Side-chain changes in a minibinder against a CDGSH-type zinc-finger protein

The target was a CDGSH-type zinc-finger protein from Actinomycetota.

Target sequence: MSAGSGDDVTVTICPDGPLLVRGPAQLRTVDGRTVEHDRTVLALCRCGRSRLKPLCDGSHRLSKFRDPATAEQLDHVLTNATPLPAEGSSAA

Starting binder sequence: GPYYYLPNGEEISEENLKGSLEEKLKLLEEFQKEARKTKSPIEKAMIALAATNLAYILIEEDPKIAEKVLKILRDISKRADIYFPFVNQ

Co-folded model of the target and the binder:
């Protein structure tokens, strides 16, 4: 297996919605208790209104929560706080 | 058509929630059909989240249908491979 097989964890920022965590990620409390499950996807609440916090229950769509998390918004943050994109080394 | 799992927006809008119990249950069954045929993992997850929200609304409105609603949600959760504590137990 090449690098990046089942070991990768991705976090997708859903517009106006949750963080989708895919892969072998552990969700645990601050005292170290791990949430036991056998699924590859966790949806984590960003809106604060989920009945299942920290997990998303879809209620963000009915709340006033709005955070599109567009690439443009992230570019403003990343350009100001992160290294410049590697010029001439684009990963074609 | 595209529901709440494609472009973000208002697929679970207040309009969808003002329908009759029968209309809401039909919508949940539509989510189940979409979860079965959609190939995108992200779209499946979004369908499952919309279905979870609708399930809460349905069960609050009529607790007598809880078993039916949870059975549908369990299927959607499995197809999306997403963890929901009350249907993965």
């Amino acid at each position: 297996m090449s690098a990046g097989s089942g070991d990768d964890v991705t976090v997708t920022i859903c517009p106006d919605g949750p963080l989708l965590v895919r892969g072998p990620a552990q969700l645990r409390t601050v005292d170290g208790r791990t949430v036991e499950h056998d699924r590859t996807v966790l949806a984590l609440c960003r809106c604060g209104r989920s009945r299942l916090k920290p997990l998303c229950d879809g209620s963000h769509r009915l709340s006033k929560f709005r955070d599109p998390a567009t690439a443009e918004q992230l570019d403003h943050v990343l350009t100001n706080a992160t290294p410049l994109p590697a010029e001439g080394s684009s990963a074609a | 058509g595209p529901y709440y799992y494609l472009p973000n927006g208002e697929e679970i809008s207040e309009e969808n929630l003002k329908g009759s119990l029968e209309e809401k249950l039909k919508l949940l069954e539509e989510f189940q059909k979409e979860a079965r045929k959609t190939k995108s993992p992200i779209e499946k997850a979004m369908i499952a989240l919309a279905a979870t929200n609708l399930a809460y609304i349905l069960i609050e409105e009529d607790p007598k249908i809880a078993e039916k609603v949870l059975k549908i949600l369990r299927d959607i959760s499995k197809r999306a491979d997403i963890y929901f504590p009350f249907v993965n137990q």

All structures and effects on binding described here were predicted by computation, and none was measured in a laboratory.

The first variant, Tyr56→Glu, ranked far lower than the starting binder, which served as the baseline. The tyrosine, on the binder's third helix, had rested against target Arg51 and Leu52, and with glutamate no reliable binding mode was found. A possible attraction to the arginine apparently could not replace a broad aromatic surface.

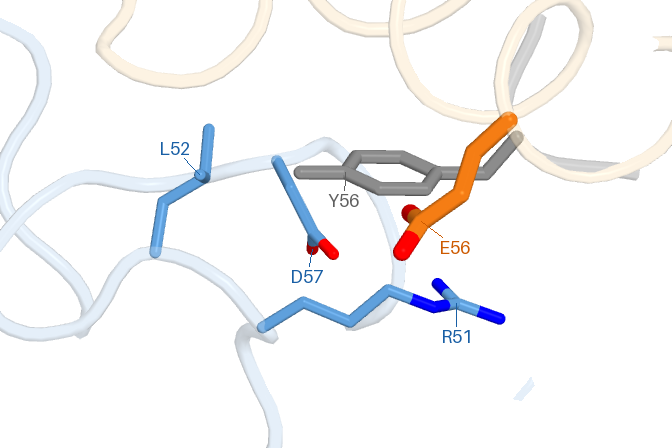
Tyr56→Glu laid onto the baseline pose, with the old side chain gray, the new one orange, and target Arg51, Leu52 and Asp57 blue. Dashes in these pictures mark polar contacts in a single prediction; the discussion ignores those that don't recur across predictions.

Asp81→Ile, in the loop after the binder's fourth helix, was predicted to be strongly deleterious. The aspartate had lain against target Arg39 and Thr40, hydrogen-bonding to Thr40 through its side chain and pairing its backbone with that of Thr40 and Val41. The variant could not be placed with confidence, perhaps because isoleucine has no polar group to continue the side-chain bond.

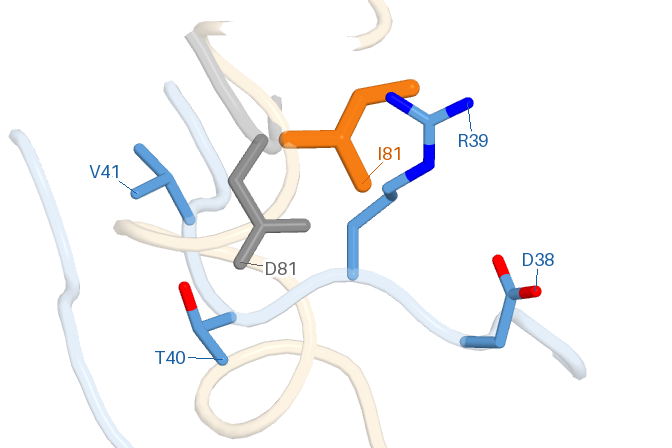
Asp81→Ile laid onto the baseline pose beside target Arg39, Thr40 and Val41.

Leu49→Asn/Asn53→Gly was predicted to impair binding severely and left the pose uncertain. On the third helix, Leu49 had covered target Pro18, Ala43 and Cys56, while Asn53 met Gly58 and shared a backbone hydrogen bond with Asp57. Either a polar amide on a nonpolar patch or a flexible glycine within the helix could have been responsible.

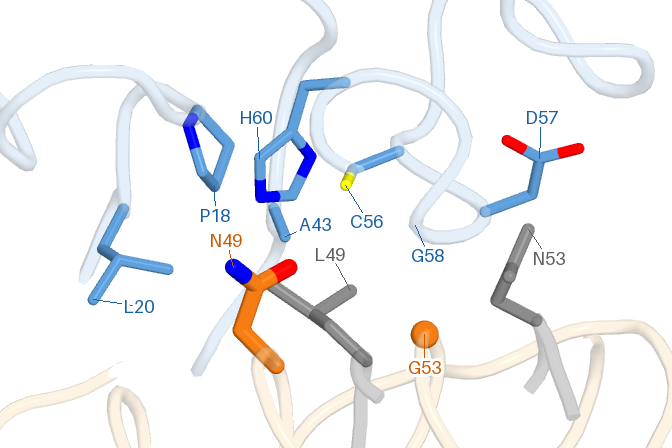
Leu49→Asn/Asn53→Gly with target Pro18, Ala43, Cys56, Asp57 and Gly58.

With Asp81→Ser, the binder ranked far below the baseline and had no dependable pose. Serine can form hydrogen bonds, but it is shorter than aspartate and uncharged, so polarity alone seemed insufficient beside target Arg39 and Thr40.

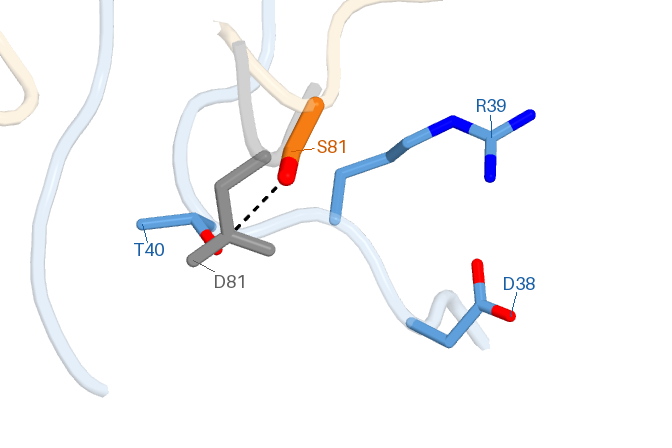
Asp81→Ser with target Asp38, Arg39 and Thr40.

Asp81→Glu was predicted to be highly deleterious, again without a well-defined complex. Glutamate kept the charge and added only a methylene group. Taken with isoleucine and serine, this suggested that the fit against target Thr40 depended on the exact reach of the aspartate carboxylate.

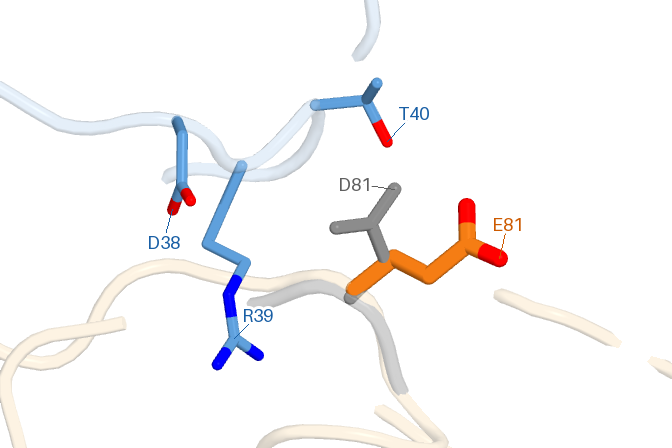
Asp81→Glu superposed on the baseline pose near target Arg39 and Thr40.

Tyr56→Asp ranked lower than the baseline, and its placement on the target was unreliable. The penalty was smaller than with glutamate, but neither acid appeared able to stand in for the ring against target Arg51 and Leu52.

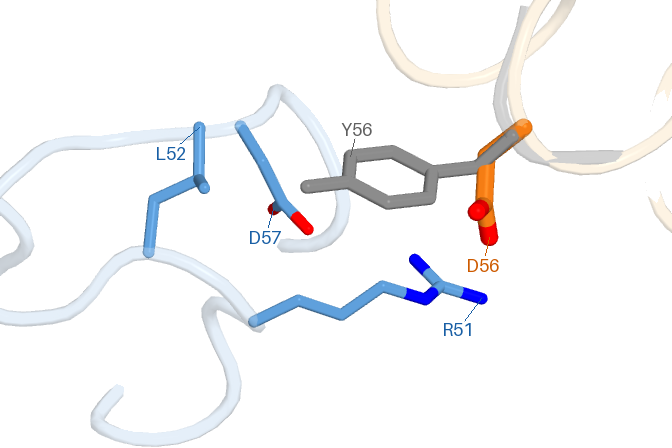
Tyr56→Asp superposed on the baseline pose near target Arg51 and Leu52.

A large loss in predicted binding followed Ile42→Pro, and no convincing pose emerged. The isoleucine, early in the third helix, had only grazed target Thr12 and Leu20, so lost contact explained little. Proline restricts the backbone and may have distorted the start of the helix.

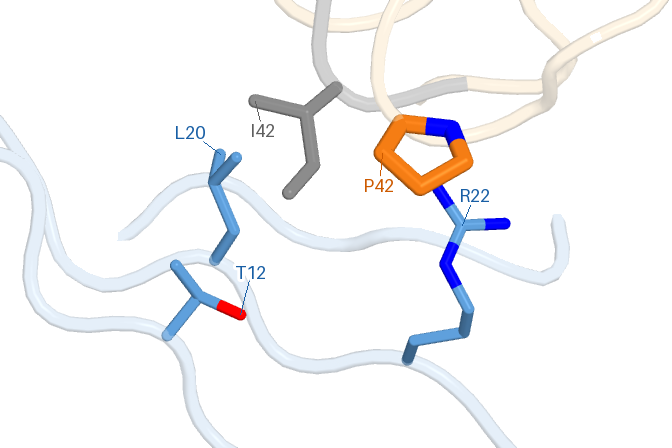
Ile42→Pro with target Thr12, Leu20 and Arg22.

Glu11→Trp, on the binder's second strand, was predicted to be deleterious and left the binding mode in doubt. The glutamate had made no persistent contact with the target, so the interface offered no explanation.

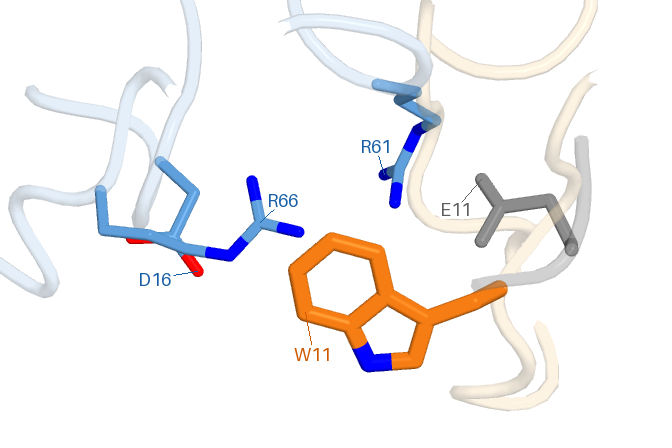
Glu11→Trp laid onto the baseline pose with target Asp16, Arg61 and Arg66.

Leu17→Phe/Tyr56→Arg ranked far lower, with no trustworthy complex. Leu17, on the binder's first helix, had touched target Leu62, where phenylalanine may have been too bulky. Arginine at position 56 removed the ring and would have brought a like charge near target Arg51. The two effects could not be separated, and the starting binder remained the baseline.

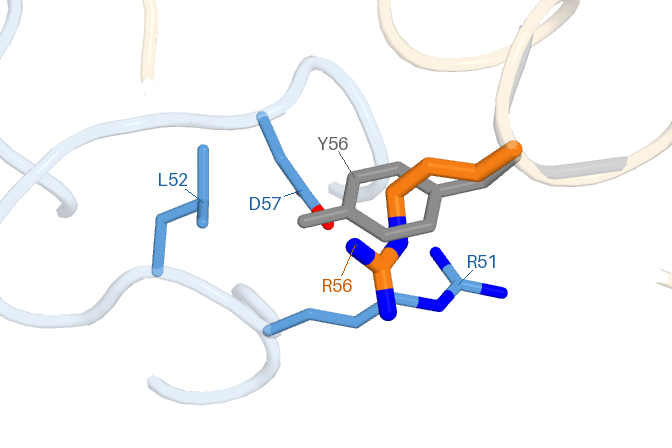
Tyr56→Arg laid onto the baseline pose with target Arg51, Leu52 and Asp57.

Pro41→Trp/Thr52→Met was predicted to improve binding greatly. Both positions lay on the third helix. Proline had only brushed target Arg22, whereas tryptophan spread across Leu20, Arg22 and Val41. Methionine kept the threonine's contact with target Asp57 and also reached Leu52. The larger side chains probably buried more nonpolar surface, though neither was tested alone. Binder Leu49 lost its contact with target Pro18. Both changes were carried into the new baseline.

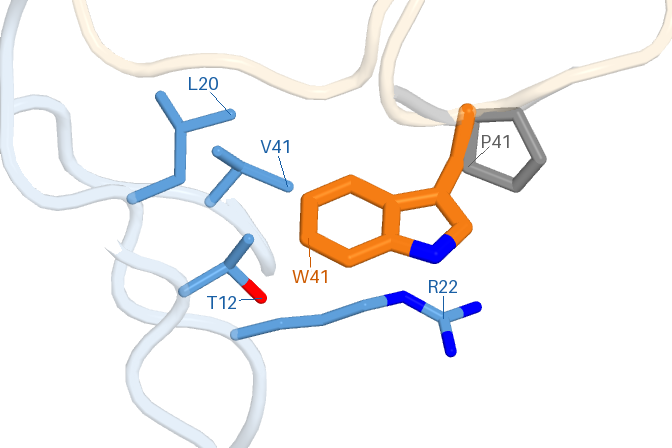
Pro41→Trp with target Leu20, Arg22 and Val41.

Tyr5→Glu, on the binder's first strand, was predicted to be beneficial and joined Trp41 and Met52 in the baseline. Neither tyrosine nor glutamate engaged the target consistently, so direct contacts did not account for the gain.

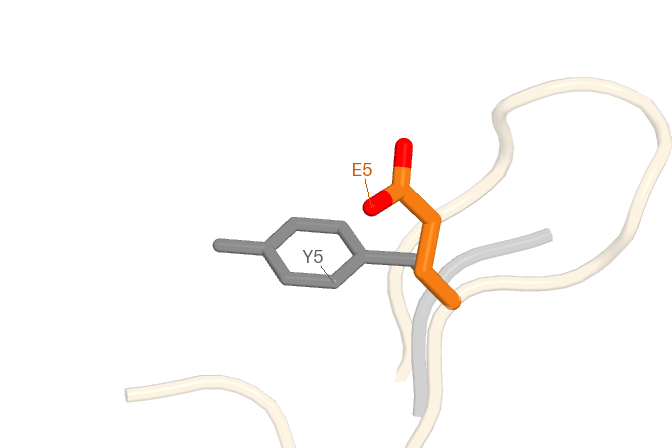
Tyr5→Glu, with no target residue near enough to be drawn.

Trp41→Asp/Met46→Tyr ranked lower than this baseline. Aspartate stayed against target Arg22 but gave up Leu20 and Val41. Further along the helix, tyrosine settled on target Cys14, one of several residues that Met46 had touched lightly. Binder Leu49 regained target Pro18, and binder Glu60 formed a salt bridge with target Arg51. Losing the tryptophan's nonpolar coverage plausibly outweighed these additions, although the tyrosine may have carried its own cost.

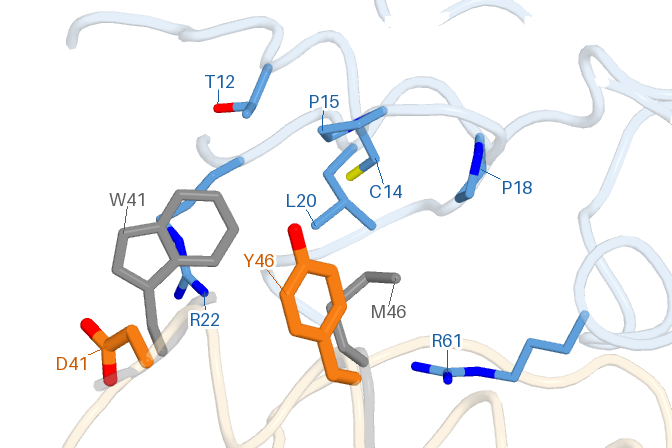
Trp41→Asp/Met46→Tyr with target Cys14, Pro18, Leu20 and Arg22.

Tyr3→Trp, on the first strand, was predicted to impair binding. Both aromatic residues lay against target Arg61 and Leu62 and made a hydrogen bond from their backbone to Arg61. The larger ring gained no new partner, and the unchanged contacts left the decline unexplained.

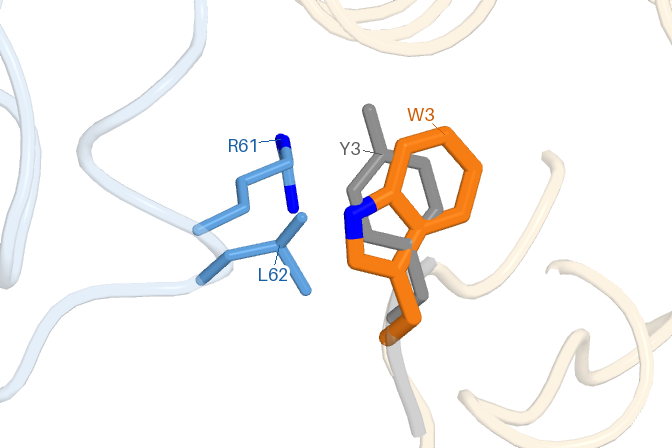
Tyr3→Trp with target Arg61 and Leu62.

The loop variant Asp81→Gln/Ile82→Asp ranked far lower and could not be positioned reliably. It removed the carboxylate that had hydrogen-bonded to target Thr40 and put a charge where Ile82 had met target Val41. The result agreed with the earlier sensitivity of position 81, but either change could have contributed.

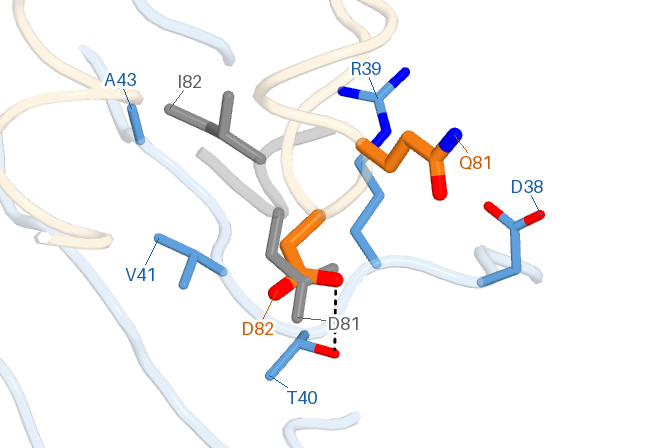
Asp81→Gln/Ile82→Asp with target Arg39, Thr40 and Val41.

Ile42→Val/Met46→Glu, on the third helix, was predicted to be neutral and was not retained. Valine kept a glancing contact with target Leu20, while glutamate exchanged the methionine's faint contacts for a salt bridge with target Arg61. Both positions seemed to tolerate these residues, unless a gain at one offset a loss at the other.

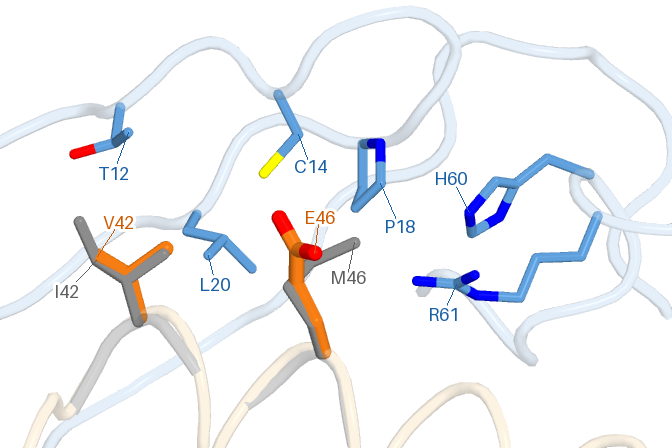
Ile42→Val/Met46→Glu with target Thr12, Cys14, Leu20 and Arg61.

Pro85→Phe ranked below the baseline. Like the proline, phenylalanine sat on target Leu52 and Leu55, but binder Val87 replaced Phe86 against Leu52. This exchange suggested a shifted loop, which the compact, rigid proline may have held in a more favorable shape.

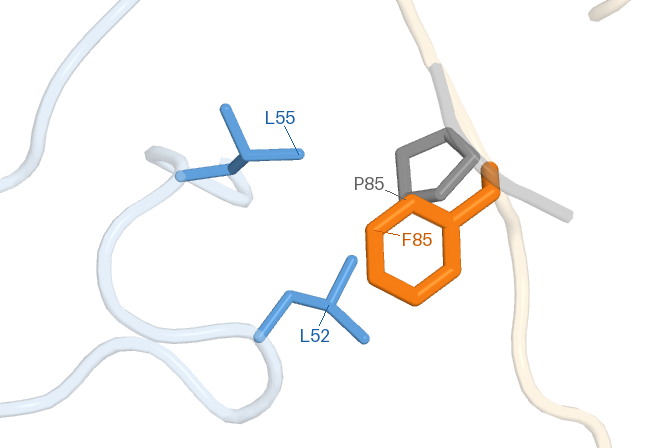
Pro85→Phe with target Leu52 and Leu55.

For Leu49→Ala/Phe86→Tyr, the predicted effect was deleterious. Leucine had fitted against target Ala43 and Cys56, whereas alanine only skimmed Cys56, Asp57 and Gly58. In the loop, tyrosine preserved the phenylalanine's contact with target Leu52. New hydrogen bonds from binder Ser77 and the Ile82 backbone to target Arg39 did not make up the difference. Reduced packing at position 49 was the likelier cause, though it was not isolated.

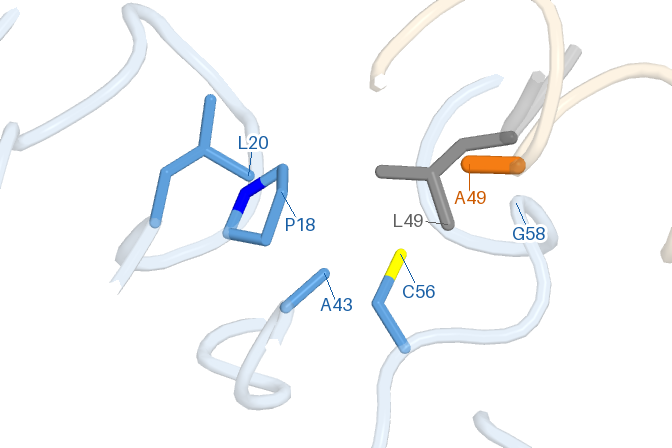
Leu49→Ala with target Pro18, Ala43, Cys56 and Gly58.

Tyr83→Arg/Pro85→Ser was predicted to weaken binding greatly. Tyr83 had nestled among target Val35, His37, Arg39, Leu42 and Leu55. Arginine kept the backbone hydrogen bond to target Val41 and added a salt bridge with Asp38, but lost Val35 and Leu55. Serine lost target Leu52 and scarcely reached Leu55. Together the changes stripped nonpolar contact from the loop, which an ion pair apparently could not replace.

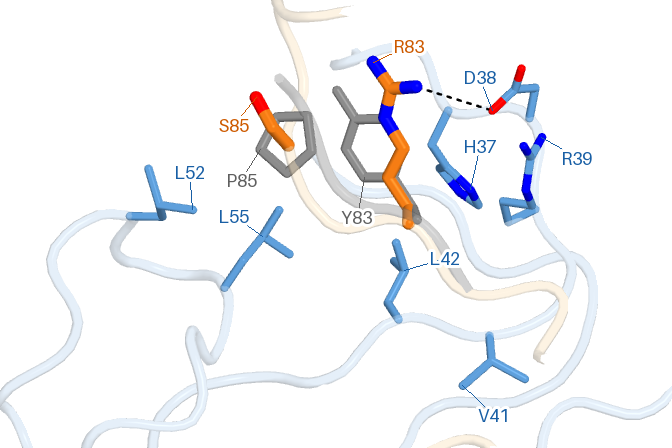
Tyr83→Arg/Pro85→Ser with target His37, Asp38, Leu42, Leu52 and Leu55.

Asn53→Thr, on the third helix, ranked far lower. In the baseline, asparagine hydrogen-bonded to target Arg51, shared a backbone hydrogen bond with Asp57 and lay against Gly58. Threonine instead bonded to the backbone of Asp57 and Gly58 and touched Leu62, while binder Glu14 and Leu17 lost their hold on that leucine. The shorter, branched side chain may have altered how the binder sat, with effects reaching the first helix.

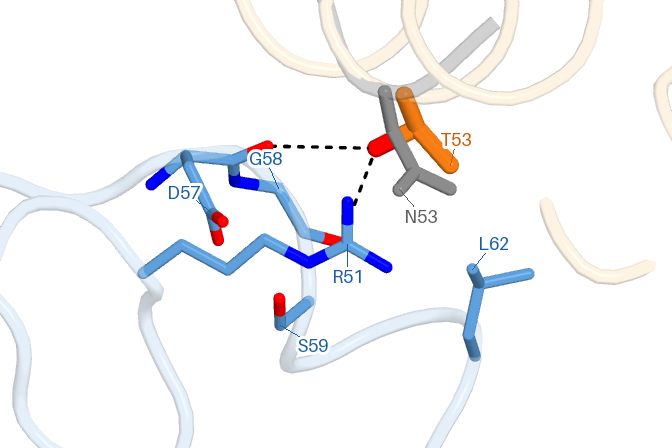
Asn53→Thr with target Arg51, Asp57, Gly58 and Leu62.

The best design overall was Tyr5→Glu/Pro41→Trp/Thr52→Met. It ranked far higher than the starting binder, and its interface was predicted with confidence.

Final binder sequence: GPYYELPNGEEISEENLKGSLEEKLKLLEEFQKEARKTKSWIEKAMIALAAMNLAYILIEEDPKIAEKVLKILRDISKRADIYFPFVNQ

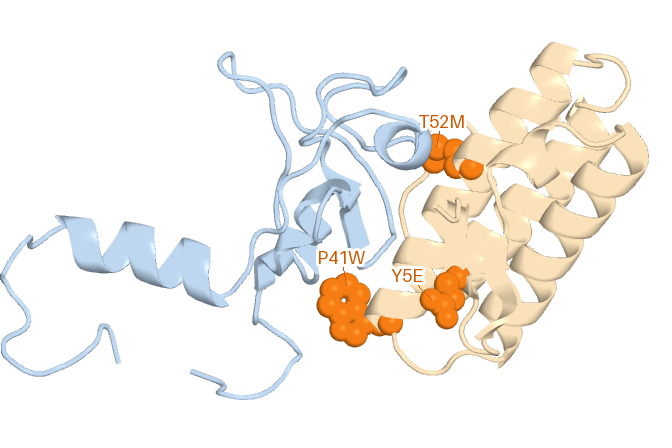
The final complex, with the target pale blue, the binder pale orange and the side chains that differ from the start as orange spheres.

Against this target, the predictions favored substantial nonpolar side chains along the binder's third helix: Trp41 over target Leu20, Arg22 and Val41, Leu49 on Ala43 and Cys56, Met52 on Leu52 and Asp57, and Tyr56 against Arg51. The support for positions 41, 49 and 52 came only from paired changes. On the same helix, asparagine was preferred to threonine at position 53, where it bonded to target Arg51 and Asp57.

In the binder's loop, the predictions favored aspartate at position 81 for target Thr40, backbone pairing with target Thr40 and Val41, and nonpolar packing through Ile82, Tyr83, Pro85 and Phe86. Binder Tyr3, Tyr4, Glu14 and Leu17 completed the interface around target Arg61 and Leu62, and glutamate was preferred at position 5 without any lasting contact. The predictions argued against replacing Asp81 even with a close relative, placing a charge at position 56 or proline at 42, enlarging Tyr3 or Pro85, and trading nonpolar packing for new salt bridges or hydrogen bonds.